User: A lysine sits among valines, prolines and tryptophans at this site on a YXWGXW repeat-containing protein from Calditrichota. How does my nanobody meet it?

Target: MKKLSFYIVALIFLSGAFMPARAQIVVKTKPLRPRVVVIKPAQPGSNYVWIAGHWVVKNHRYVWKKGRWVKARPHQKWLNGHWKKNRRGWVWVPGRWMKI

Starting nanobody: QVQLVESGGGLVQAGDSLRLSCAASGRTSSIKDMAWFRQAPGKEREFVAAIDWSDGTLYYADSVRGRFTISKDNAKNTVNLRMNSLKSEDTAIYYCAASLRDDELFVGRTSFYNYWGQGTQVTVSS

Model: Numbering each chain sequentially, that lysine is target K66, which forms salt bridges with binder D52 and D55 in CDR2. Binder L58 and Y60 pair backbone to backbone with a target strand, while CDR3 reaches target W55 and W64. All structures and binding effects here are computed rather than measured, and may be mistaken.

User: Binder Y59 lies against target V36 and V38 and hydrogen-bonds to K66, which binder D102 in CDR3 only grazes. What do Y59R and D102L do?

Model: This mutant is predicted to bind more weakly, so the starting design remains the incumbent. No reliable pose emerges. Arginine may be unwelcome beside the target's positive lysine, especially with a nearby acid removed.

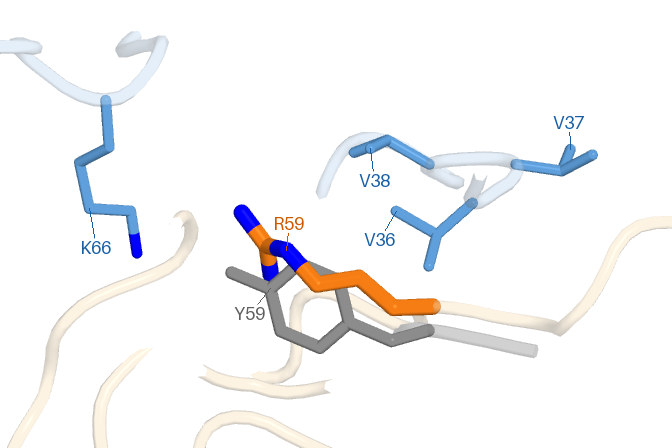
Y59R near target V36, V38 and K66, with the old side chain gray, the new one orange and target residues blue. These views use one predicted model apiece and draw its polar contacts as dashes; the discussion ignores those that don't recur across predictions.

User: Binder T57 rests on target P41, and binder L105 nestles against target R33, P34, W55 and W64. What about T57S with L105M?

Model: The pair is expected to reduce affinity sharply, and its placement is uncertain. Serine lacks threonine's methyl group and methionine is more flexible than leucine, so either could loosen the packing.

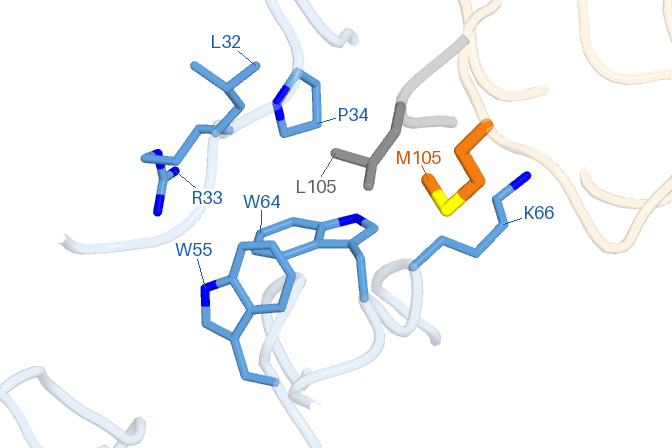
L105M laid onto the earlier pose, near target R33, P34, W55 and W64.

User: Binder E104 hydrogen-bonds to target W64 and leans on K66. Suppose E104V accompanies Y59W, replacing the tyrosine over the target's valines?

Model: That mutant is far inferior by the score, with no dependable pose. Valine cannot make glutamate's hydrogen bond, and tryptophan may be too bulky for the tyrosine's space.

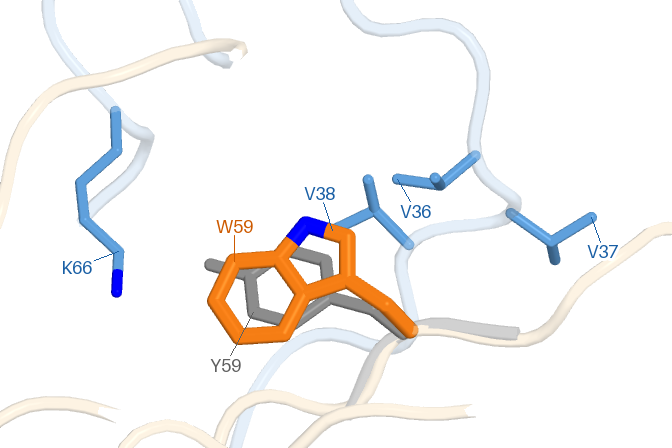
Y59W laid onto the earlier pose, beside target V36, V38 and K66.

User: Binder L58 meets target I39 through both backbone and side chain. How does L58V fare with L105N, at the leucine touching the target's tryptophans?

Model: It is predicted to bind much more weakly. The new contacts are unresolved, but a polar amide is probably a poor replacement for leucine against aromatic rings.

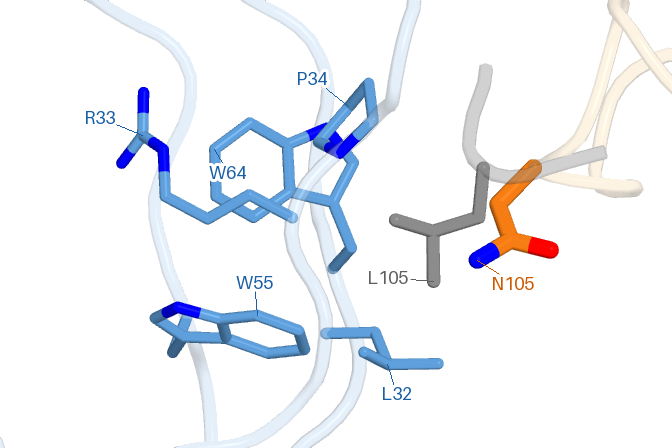
L105N laid onto the earlier pose, by target P34, W55 and W64.

User: What if D55I replaces an acid bridging to target K66, and L58K the leucine on target I39?

Model: Together they are expected to hurt badly, and no trustworthy pose results. Removing a negative charge while adding a positive one plausibly disfavors this lysine-rich target.

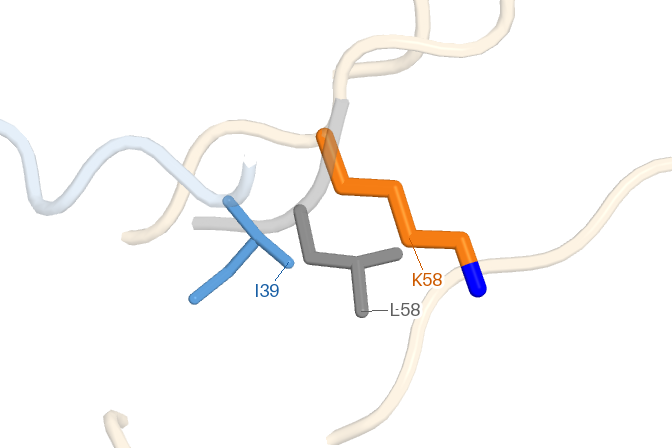
L58K beside target I39.

User: And L58T with L105R, changing the leucines on target I39 and on the target's tryptophans?

Model: A large loss of affinity is expected. The geometry is unsettled, though both substitutions make nonpolar contacts more polar, and arginine might also repel target R33.

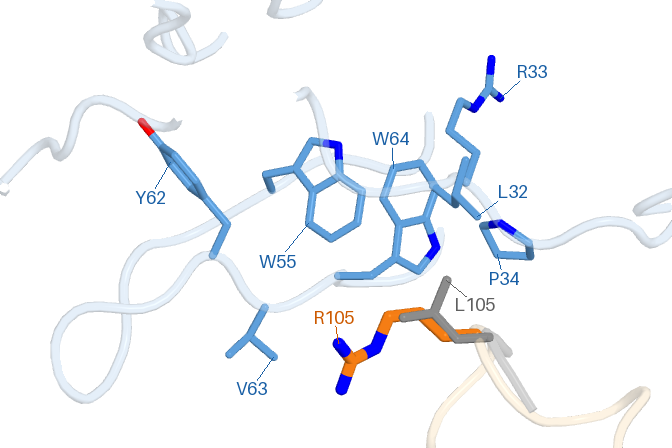
L105R among target R33, P34, W55 and W64.

User: In CDR2, G56 skims target P41 and T57 sits against it. What happens with G56N and T57I?

Model: This mutant is predicted to bind more tightly and becomes the incumbent. Binder N56 still only brushes the proline, while I57 contacts both target P41 and K66. Isoleucine may suit the proline ring and the lysine's hydrocarbon stem, although the two substitutions are not tested separately.

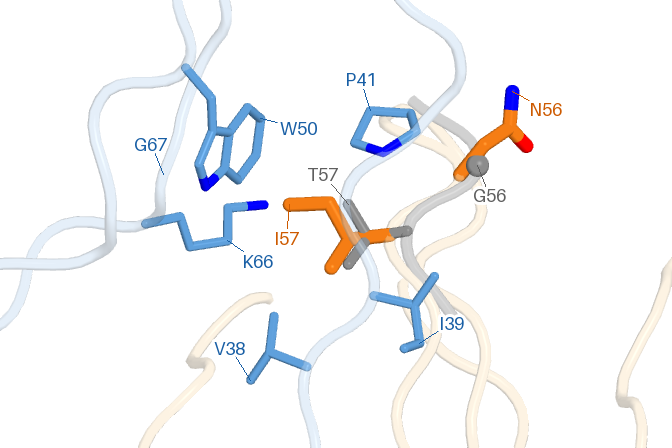
T57I and G56N near target P41, W50 and K66.

User: From there, what about I57L and L105D? Binder I57 touches target P41 and K66, and binder L105 touches target R33, W55 and W64.

Model: The result is far inferior by the score. Binder L57 adds target V38 and W50 to its contacts, but D105 has no lasting partner. Binder D33 replaces D55 in bridging to target K66, and binder E104 leaves target W64 and K66 for target K58. A charge at the hydrophobic patch probably drives this rearrangement.

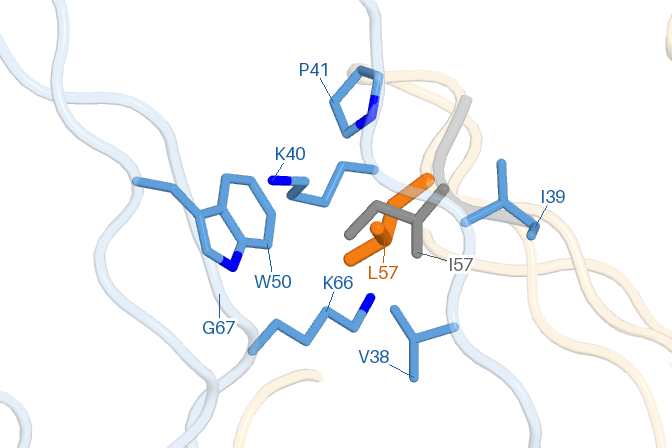
I57L among target V38, P41, W50 and K66.

User: The incumbent's L58 keeps just its backbone bond to target I39, and its L105 lies on the target's tryptophans. How do L58S and L105N compare?

Model: They are expected to reduce affinity greatly, and the mutant cannot be placed with confidence. Losing hydrophobic contact at binder position 105 is again a plausible cause.

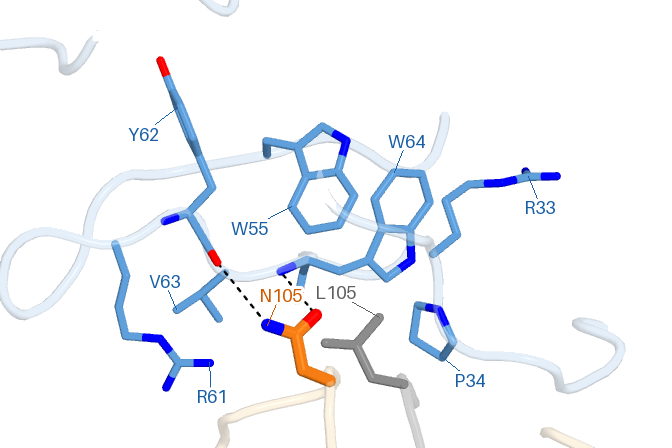
L105N near target R33, P34, W55 and W64.

User: Binder Y59 now rests on target V36 and V38 without its hydrogen bond, and binder I57 on target P41 and K66. What of I57L plus Y59F?

Model: Much weaker binding is predicted, with no reliable pose. The incumbent's contacts do not explain so large a loss from such conservative substitutions.

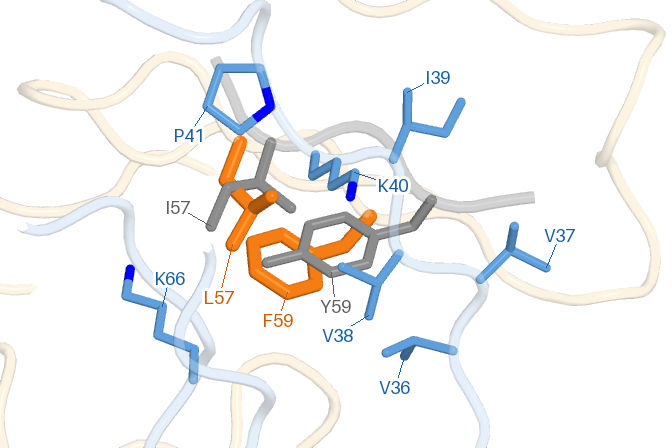
I57L and Y59F near target V36, V38, P41 and K66.

User: D52S changes an acid paired with target K66, and L58I a residue whose backbone bonds to target I39. How does that go?

Model: This mutant is superior by the score, and both substitutions carry forward. Binder S52 hydrogen-bonds to target K66, and binder D102 now presses against that lysine. Binder I58 keeps the backbone bond and adds packing against target I39. Isoleucine's preference for strands may help, as may a smaller neighbor for the lysine.

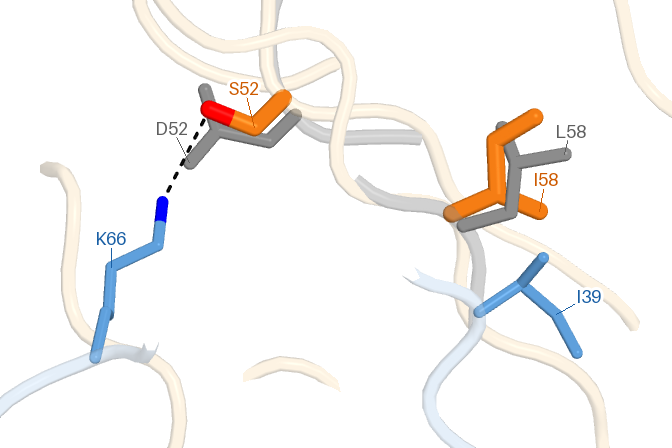
L58I and D52S with target I39 and K66.

User: Binder I58 holds target I39, while binder E104 hydrogen-bonds to target W64 and touches both it and K66. What do I58M and E104Y do?

Model: They are expected to hurt considerably. Binder M58 preserves its predecessor's contacts. Binder Y104 hydrogen-bonds to target K66 but loses W64, and binder D102 loses its packing and a salt bridge with that lysine. The ring likely disrupts this polar network.

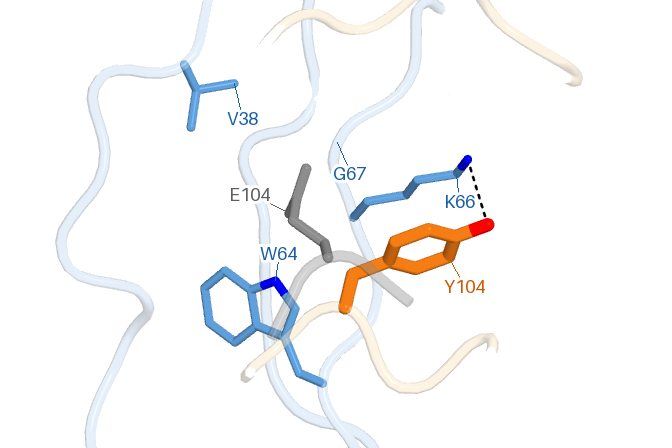
E104Y beside target W64 and K66.

User: How about E104P and L105F, changing that same glutamate and the leucine against target R33, P34, W55 and W64?

Model: This mutant is predicted to bind far more weakly, and its contacts are uncertain. Proline removes the hydrogen-bonding side chain and may bend CDR3, while phenylalanine may overfill the leucine's niche.

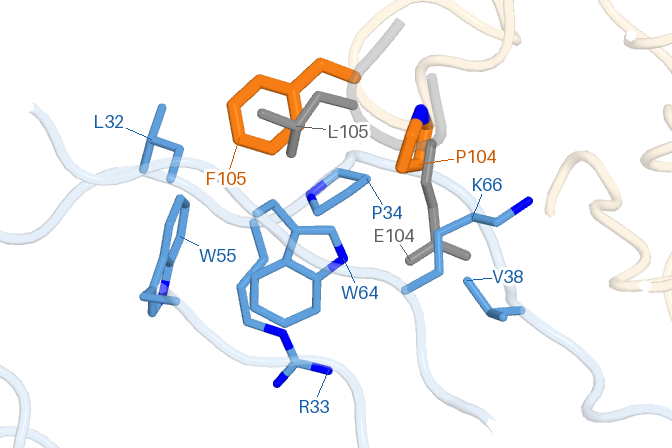
L105F and E104P near target R33, W55, W64 and K66.

User: And Y59H with L105G, where the incumbent's tyrosine touches target V38 and its leucine the tryptophan patch?

Model: By the score, it is greatly inferior. No convincing pose appears, but glycine leaves no side chain to cover the tryptophans, and histidine may cover the valine less well.

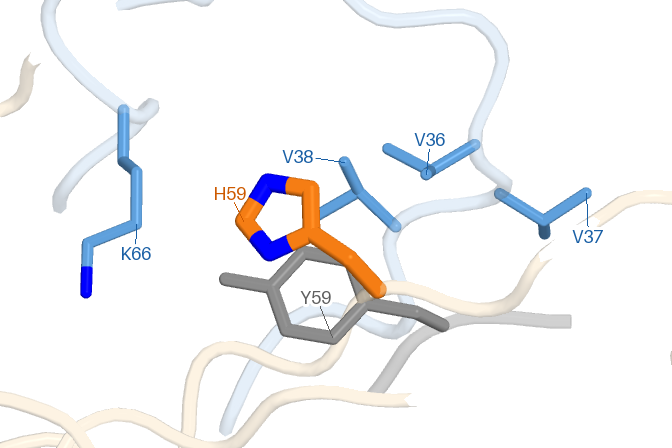
Y59H beside target V36, V38 and K66.

User: What follows from I58F, at the contact with target I39, and E104I, at the contact with target W64 and K66?

Model: Affinity is expected to fall steeply, and the binding geometry is unclear. Isoleucine cannot accept the tryptophan's hydrogen bond, and phenylalanine may fit the strand edge poorly.

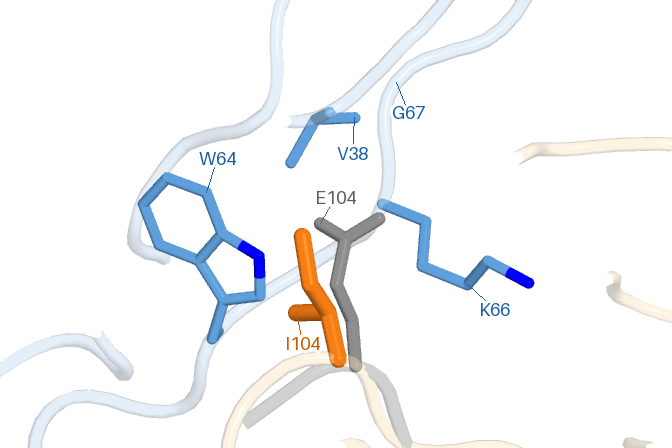
E104I laid onto the earlier pose, near target W64 and K66.

User: In CDR3, G108 scarcely reaches target V36, and F112 has no persistent target contact. What about G108N and F112L?

Model: The pair is expected to enhance affinity and joins the incumbent. Binder N108 settles against target V36, while binder L112 still lacks a steady partner. Better coverage of the valine may explain the gain, though an indirect effect of F112L on the loop is possible.

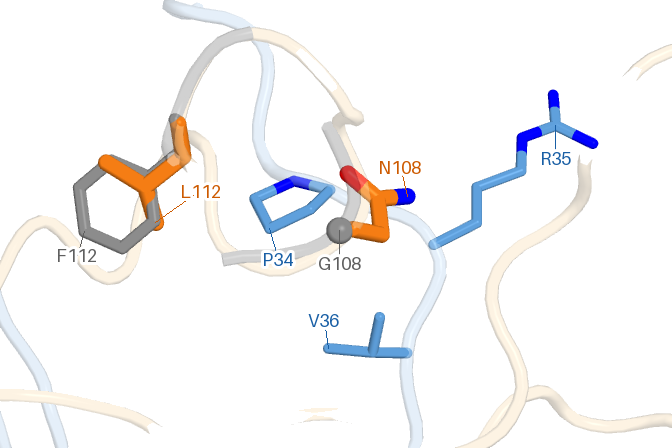
G108N and F112L with target P34, R35 and V36.

User: Which design is best overall?

Model: The incumbent carrying D52S, G56N, T57I, L58I, G108N and F112L. It is predicted to bind far more tightly than the start, with a confidently modelled interface.

Its sequence: QVQLVESGGGLVQAGDSLRLSCAASGRTSSIKDMAWFRQAPGKEREFVAAISWSDNIIYYADSVRGRFTISKDNAKNTVNLRMNSLKSEDTAIYYCAASLRDDELFVNRTSLYNYWGQGTQVTVSS

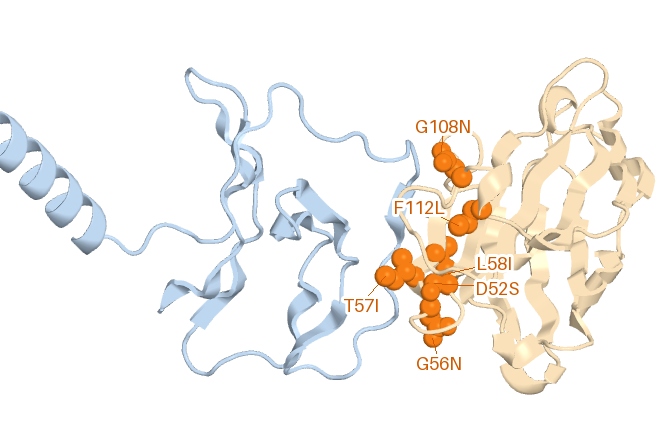
The final complex, with the target pale blue, the binder pale orange and side chains that differ from the start as orange spheres.

User: What does this target want from a binder?

Model: The predictions favor backbone pairing from binder I58 and Y60 to target I39 and V37, surrounded by close packing. That means isoleucine at binder 57 against target P41, W50 and K66, tyrosine at binder 59 over target V36 and V38, and binder F47, V107 and N108 around target V36.

They also favor acidic and hydrogen-bonding partners for target K66, here binder D55, D102 and S52. In CDR3, they favor glutamate at 104 for target W64, and leucine at 105 against the target's tryptophans.

They disfavor replacing binder Y59, E104 or L105, even conservatively, as well as leucine at binder 57 and added positive charge at the interface. Because every mutant pairs two substitutions, each of these individual preferences remains an inference.